Substitutions in an antibody Fv against an XRE family regulator

The target was an XRE family transcriptional regulator from Bacilli, possibly a single domain of it. Its site spanned helices and loops, combining a leucine patch with charged residues, serines and threonines.

Target sequence: MQYKLFALRKEQNMSQSEVASLLGITTKTYGLKERGESPFDSDEMFKLSRLFNRPMDEIFLPRSHRIGDKF

Starting Fv: VH: QVQLVQSGAEVKKPGSSVKVSCKASGGSFRRYIISWVRQAPGQGLEWMGGIVFLFGTANYAQKFQGRVTITADESTSTAYMELSSLRSEDTAVYYCARPLGPAIASWFWGQGTLVTVSS VL: DIVMTQSPDSLAVSLGERATINCKSSQSLLDSDEGRDLLAWYQQKPGQPPKLLIYWTSSKLSGVPDRFSGSGSGTDFTLTISSLQAEDVAVYYCQQYYDTPLTFGQGTKVEIK

A model of the two together, with the target as the first chain:
Amino acid sequence: MQYKLFALRKEQNMSQSEVASLLGITTKTYGLKERGESPFDSDEMFKLSRLFNRPMDEIFLPRSHRIGDKF
Amino acid sequence: QVQLVQSGAEVKKPGSSVKVSCKASGGSFRRYIISWVRQAPGQGLEWMGGIVFLFGTANYAQKFQGRVTITADESTSTAYMELSSLRSEDTAVYYCARPLGPAIASWFWGQGTLVTVSS
Amino acid sequence: DIVMTQSPDSLAVSLGERATINCKSSQSLLDSDEGRDLLAWYQQKPGQPPKLLIYWTSSKLSGVPDRFSGSGSGTDFTLTISSLQAEDVAVYYCQQYYDTPLTFGQGTKVEIK
Repeated sequence: MQYKLFALRKEQNMSQSEVASLLGITTKTYGLKERGESPFDSDEMFKLSRLFNRPMDEIFLPRSHRIGDKF
Repeated sequence: QVQLVQSGAEVKKPGSSVKVSCKASGGSFRRYIISWVRQAPGQGLEWMGGIVFLFGTANYAQKFQGRVTITADESTSTAYMELSSLRSEDTAVYYCARPLGPAIASWFWGQGTLVTVSS
Repeated sequence: DIVMTQSPDSLAVSLGERATINCKSSQSLLDSDEGRDLLAWYQQKPGQPPKLLIYWTSSKLSGVPDRFSGSGSGTDFTLTISSLQAEDVAVYYCQQYYDTPLTFGQGTKVEIK
């Protein structure tokens, strides 16, 4: 579960469908990635960083939680 | 208040291209997706594709893949739809549309642009 | 692609009577995170762009008369006009906005009987 991402999305009053549309992926695919069942690719992570205007460590979990491999 | 203003009607010959503009005003454009929907005379509504202003990335309905190009000019808040290799069955009213809020379907509609394709 | 099927294709209703339009999707439109079905209804009068009436299956847009209501869940949805007025003569479309390509029902023409 990408808990930081979930919290940011809810704070901005955004649905999974809206974020999925902005990333150009299906709502199902986005849901899998937000739940940690599938990884975000680097392009998606940069887009989410731009969308939320936050550094990646405020959006994604560390390597023991997936995101840590990216720093 | 959100407004979408489209370019004027066009008459085109088969095999040519048409480029319709859609100028957006009002509100923040950060989370904008502009969709293009067409309606042939007496027919239903057909989604063609859309563009995310923030990223400049477009998605297309498979039926139009290869013939349609959707672009955006962020500096002028204008989206464009270009349809190539026109045929008589492409005669339609072309609408641009934008959702009001993050979870709402496309529902702010431009006034429509009639494109007539005749020999 | 999510296929949207409306019934009937046309409907003739006496003034003041109830009009009911059904819409079925080929898959669930439920956003389980939001707890909402991503289904909209549009009204289109001749020579005009479509006008949004209802989103999230049952949420009315500001300015939409009380006689319009939406219901349903999952794959089965309904638009109801409780007391048809002359100005309600139009074509009505359901639309899913769950995933791209965004798809519409084929439309239902509502006329005065």

Heavy-chain residues are marked H:, light-chain residues L:, and target residues have no prefix; numbering is sequential along each chain. Nothing was measured in a lab: the structures were predicted, and each effect was judged by a computed score for the interface.

Each variant was built on and compared with the reference, the best design so far, initially the starting Fv.

L:D31→K + L:Y98→L was predicted to bind far worse. L:D31 had lain near S15, Q16 and S17, while L:Y98 rested against T27 and hydrogen-bonded through its backbone to S17 and T27. The variant could not be placed reliably on the target, so neither substitution could be singled out.

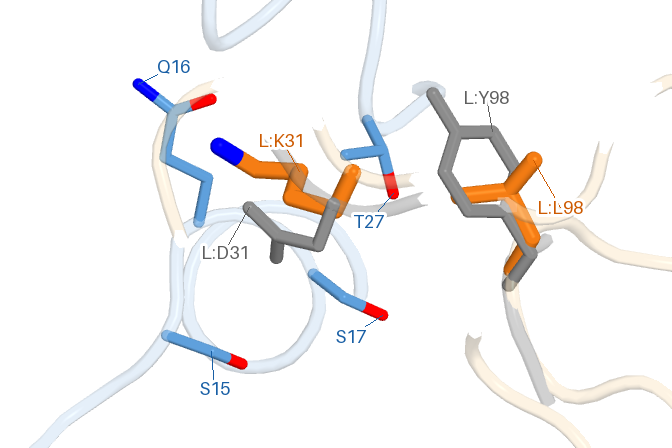
L:D31→K + L:Y98→L overlaid on the reference pose, with old side chains gray, new ones orange, and target residues S15, Q16, S17 and T27 blue. These views use one predicted model apiece and draw its polar contacts as dashes; the text counts only contacts that most of the models share.

With H:A105→L + L:L102→F, predicted affinity was higher, and this became the reference. Neither original residue had touched the target consistently. Now H:L105 in CDR-H3 lay against E18 and L:F102 in CDR-L3 grazed S21. The larger side chains probably filled empty space, outweighing the loss of hydrogen bonds from H:R30 and H:R31 to the target backbone.

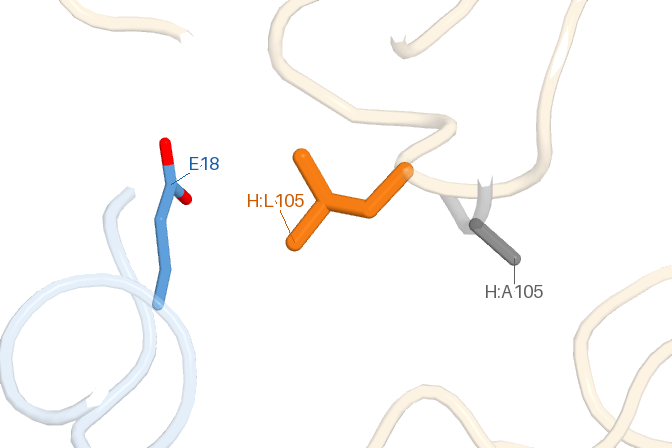
H:A105→L beside E18, with the earlier binder overlaid on the new pose.

H:L105→P + L:D99→P was far inferior by the score. H:P105 lost the contact with E18. L:D99 had leaned on T26 and hydrogen-bonded to the backbone and side chain of T27, whereas proline, with no polar side-chain group, only brushed S21. Either loss could have contributed.

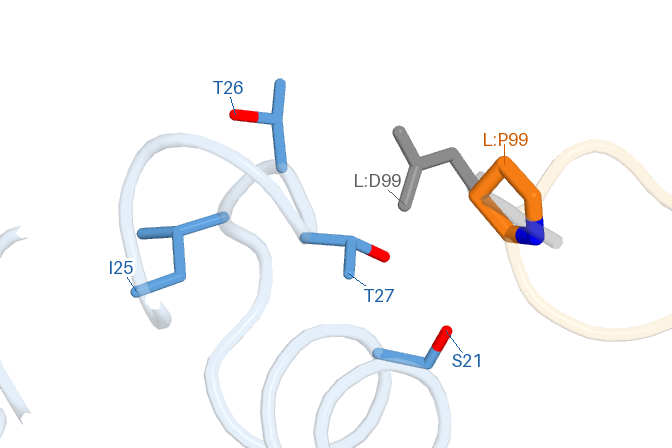
L:D99→P with S21, I25, T26 and T27.

For H:I33→T + H:T57→S, predicted affinity was lower. H:I33 in CDR-H1 had packed against S21, but the smaller, more polar threonine only skimmed S21 and L22. Both residues at H:57 were marginally in touch with K47, so looser packing at H:33 seemed the likelier cause.

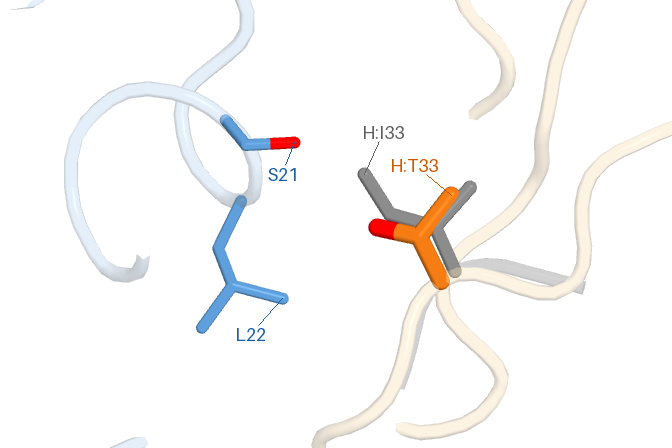
H:I33→T beside S21 and L22.

L:D31→S + L:D99→P gave a far lower predicted affinity. In the reference, L:D31 hydrogen-bonded to the backbone of S17, and L:D99 held T26 and T27. Proline again removed the group that bonded to T27, though the modelled complex was too uncertain to show new contacts.

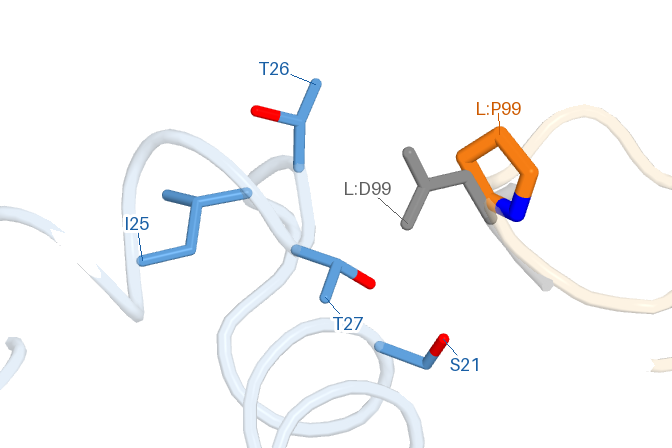
L:D99→P overlaid on the reference pose, near S21, I25, T26 and T27.

The variant H:I33→L + H:A103→Q was superior by the score and was carried forward. H:L33 touched S21 more lightly than isoleucine had, and H:Q103 just reached N13, where alanine had made no stable contact. These local changes explained little. The gain may have come from CDR-H2, where H:L54, H:F55 and H:T57 settled against R50, L51 and K47, respectively.

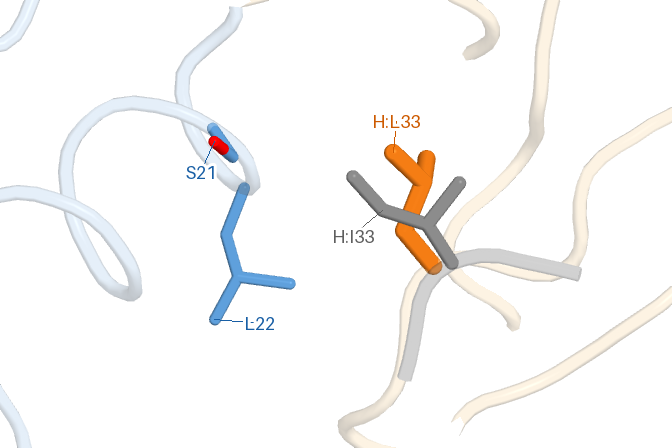
H:I33→L beside S21 and L22.

L:D99→Y + L:T100→S was predicted to bind much worse. Tyrosine lay against I25 and T26 but lacked the aspartate's hydrogen bonds to T27, and serine traded packing on S21 for a glancing contact with G24. Aromatic bulk and new hydrogen bonds elsewhere apparently could not make up for these losses.

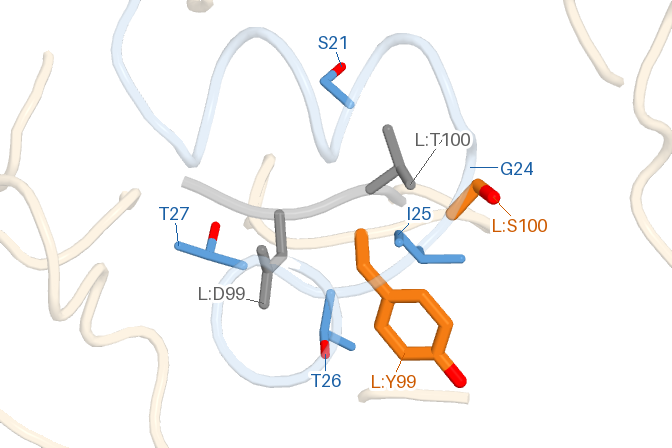
L:D99→Y + L:T100→S with S21, G24, I25, T26 and T27.

Predicted affinity was far lower for L:D31→A + L:Y98→T + L:D99→T. Alanine lost the hydrogen bond that L:D31 made to S15 in this reference. L:T98 kept only faint contacts, and L:T99 still met T26 but did not bond to T27. The salt bridges from L:D33 to R9 and K10 also vanished, suggesting that both light-chain loops had loosened.

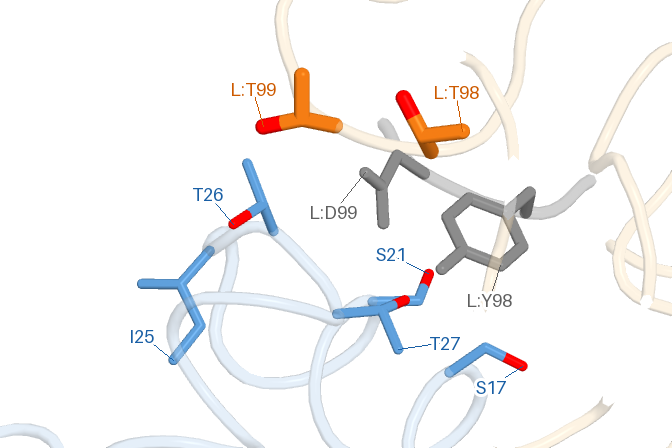
L:Y98→T + L:D99→T with S17, S21, I25, T26 and T27.

L:L38→V + L:D99→N + L:T100→L was predicted to bind better and became the reference. Asparagine, shaped like aspartate but neutral, preserved the packing against T26 and the hydrogen bonds to T27, which suggested that geometry mattered more than charge there. L:V38 stayed at the edge of S17, and L:L100 met S21 more loosely than threonine had. Nearby, L:D31 gained a hydrogen bond to S17 and L:W56 closed onto S15. No single substitution could be credited.

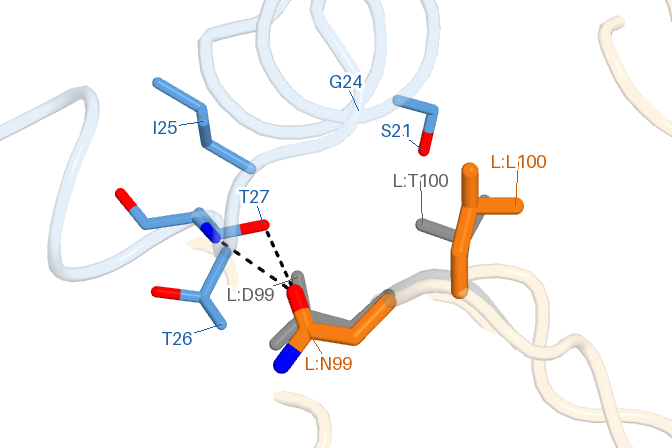
L:D99→N + L:T100→L with S21, G24, I25, T26 and T27.

H:T57→S + L:S32→E + L:L61→A left predicted affinity about the same. Serine, lacking threonine's methyl group, eased away from K47, and neither light-chain position engaged the target before or after. The salt bridge from H:R31 to E18 was lost without evident net cost.

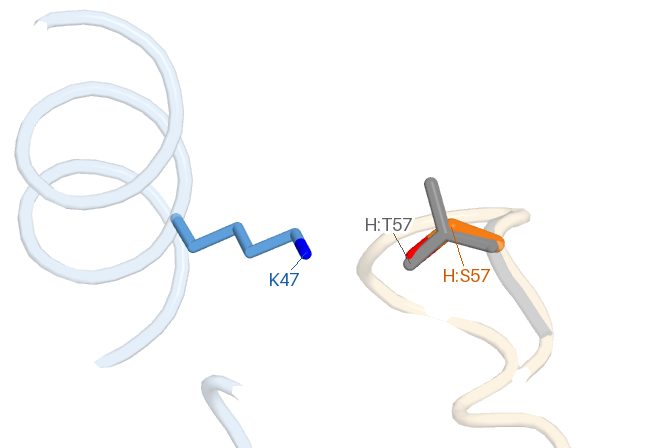
H:T57→S beside K47.

H:T57→S + L:S32→E + L:R36→K was comparable to the reference by the score. Contact with K47 thinned again, and both substituted light-chain residues stayed off the interface. A salt bridge formed between L:E34 and K10 but brought no clear benefit.

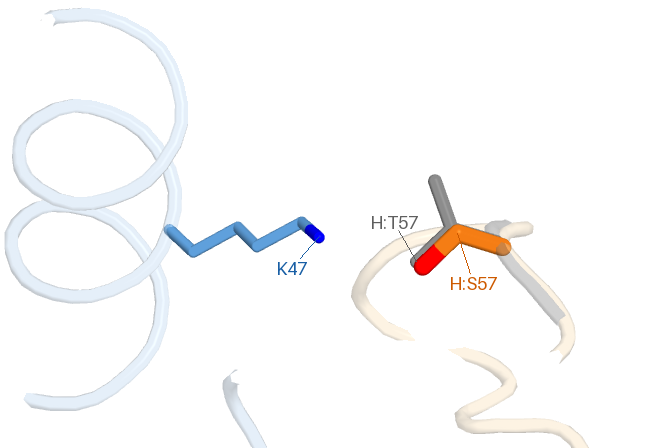
H:T57→S and the target's K47.

With H:Q103→L + L:S32→E, the Fv was predicted to bind about equally well. Glutamine's hydrogen bond to the backbone of N13 gave way to leucine packing against that residue, plausibly an even exchange. L:32 remained out of contact.

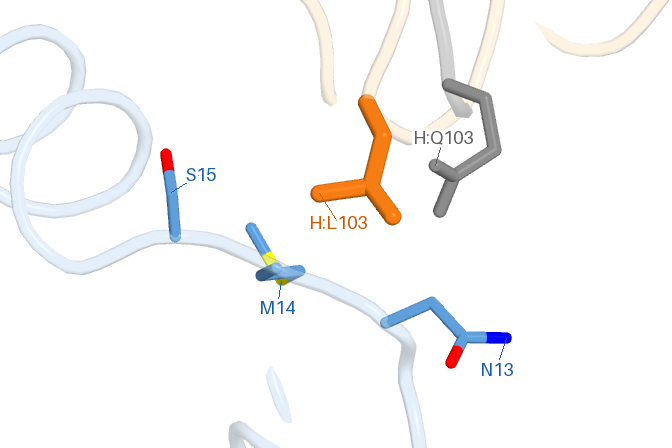
H:Q103→L with N13, M14 and S15.

H:R31→Y + H:F55→Y was markedly inferior by the score. H:R31 had lain along M14 and paired with E18, whereas its replacement met L51. H:F55 had nestled among L22, K47, R50 and L51; tyrosine hydrogen-bonded to the backbone of L22 but packed only against K47. The hydroxyl may have displaced the ring from this largely nonpolar seat, although its effect was not separated from the loss of arginine.

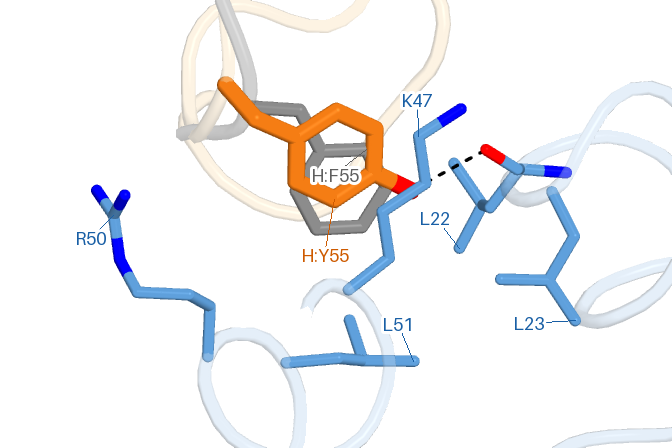
H:F55→Y among L22, L23, K47, R50 and L51.

Predicted affinity was essentially unchanged by H:T57→S + L:L29→I + L:D33→G. This time serine hydrogen-bonded to K47 in place of threonine's packing, and L:29 stayed clear of the target. Glycine gave up the salt bridges to R9 and K10 and most contact with Q16. L:E34 paired with K10, perhaps compensating; exposed salt bridges also often contribute little because water competes for the charges.

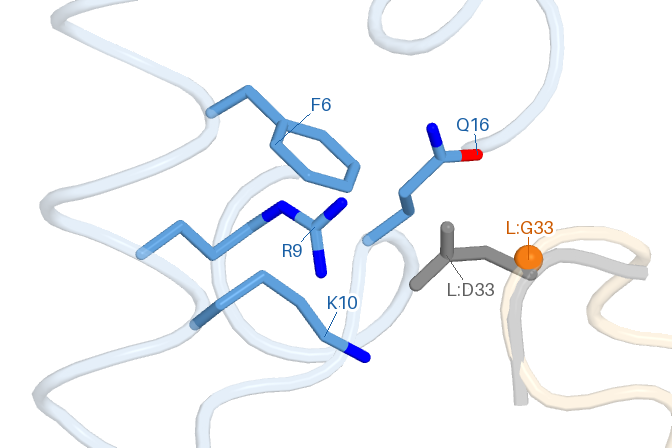
L:D33→G with F6, R9, K10 and Q16.

H:L54→E + H:N59→K was predicted to bind far worse. H:L54 had rested against R50 and bonded to it through its backbone, while H:N59 skirted S21 and G24. No dependable pose emerged, leaving the cause open. A glutamate beside arginine can look attractive, but nonpolar contact may have mattered more here.

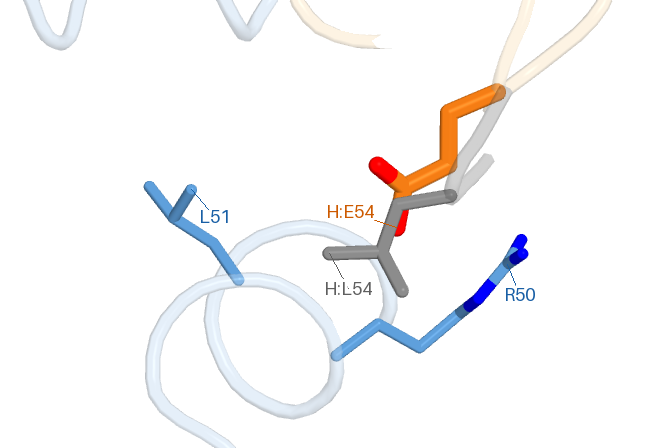
H:L54→E overlaid on the reference pose, beside R50 and L51.

H:S28→D + L:K60→R was roughly level with the reference by the score. Neither position, in CDR-H1 and CDR-L2 respectively, made lasting contact with the target in either form, consistent with the lack of effect.

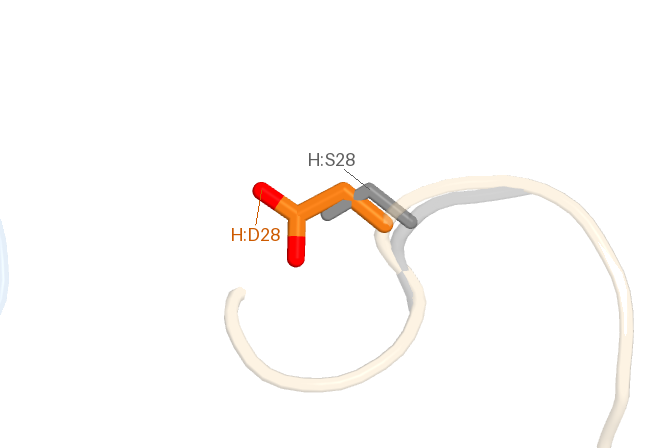
H:S28→D, with no target residue near enough to be drawn.

The best design overall carried H:I33→L + H:A103→Q + H:A105→L + L:L38→V + L:D99→N + L:T100→L + L:L102→F. Its interface was modelled with confidence, and its predicted affinity was far higher than that of the starting Fv.

Final Fv: VH: QVQLVQSGAEVKKPGSSVKVSCKASGGSFRRYLISWVRQAPGQGLEWMGGIVFLFGTANYAQKFQGRVTITADESTSTAYMELSSLRSEDTAVYYCARPLGPQILSWFWGQGTLVTVSS VL: DIVMTQSPDSLAVSLGERATINCKSSQSLLDSDEGRDVLAWYQQKPGQPPKLLIYWTSSKLSGVPDRFSGSGSGTDFTLTISSLQAEDVAVYYCQQYYNLPFTFGQGTKVEIK

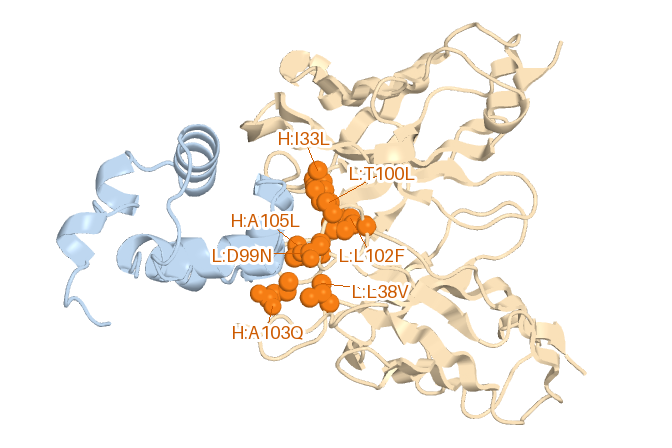
The whole final complex, with the target pale blue, the binder pale orange, and side chains that differ from the start as orange spheres.

On the heavy chain, the predictions favored nonpolar H:L54 and H:F55 against the patch formed by L22, K47, R50 and L51. They also favored leucine at H:105 against E18, glutamine or leucine at H:103 reaching N13, and an aliphatic residue at H:33. On the light chain, they favored L:D31 bonding to S17, L:Y98 against T27, L:F102 against S21 and, most consistently, asparagine or aspartate at L:99 to hydrogen-bond with T27. The salt bridges of H:R31 and L:D33 appeared more dispensable.

Because substitutions always came in groups, these preferences remained inferences. The predictions argued against combinations that added polarity at H:33, H:54 or H:55, replaced L:D31 or L:Y98, or broke the hydrogen bonds to T27 by putting proline, tyrosine or threonine at L:99.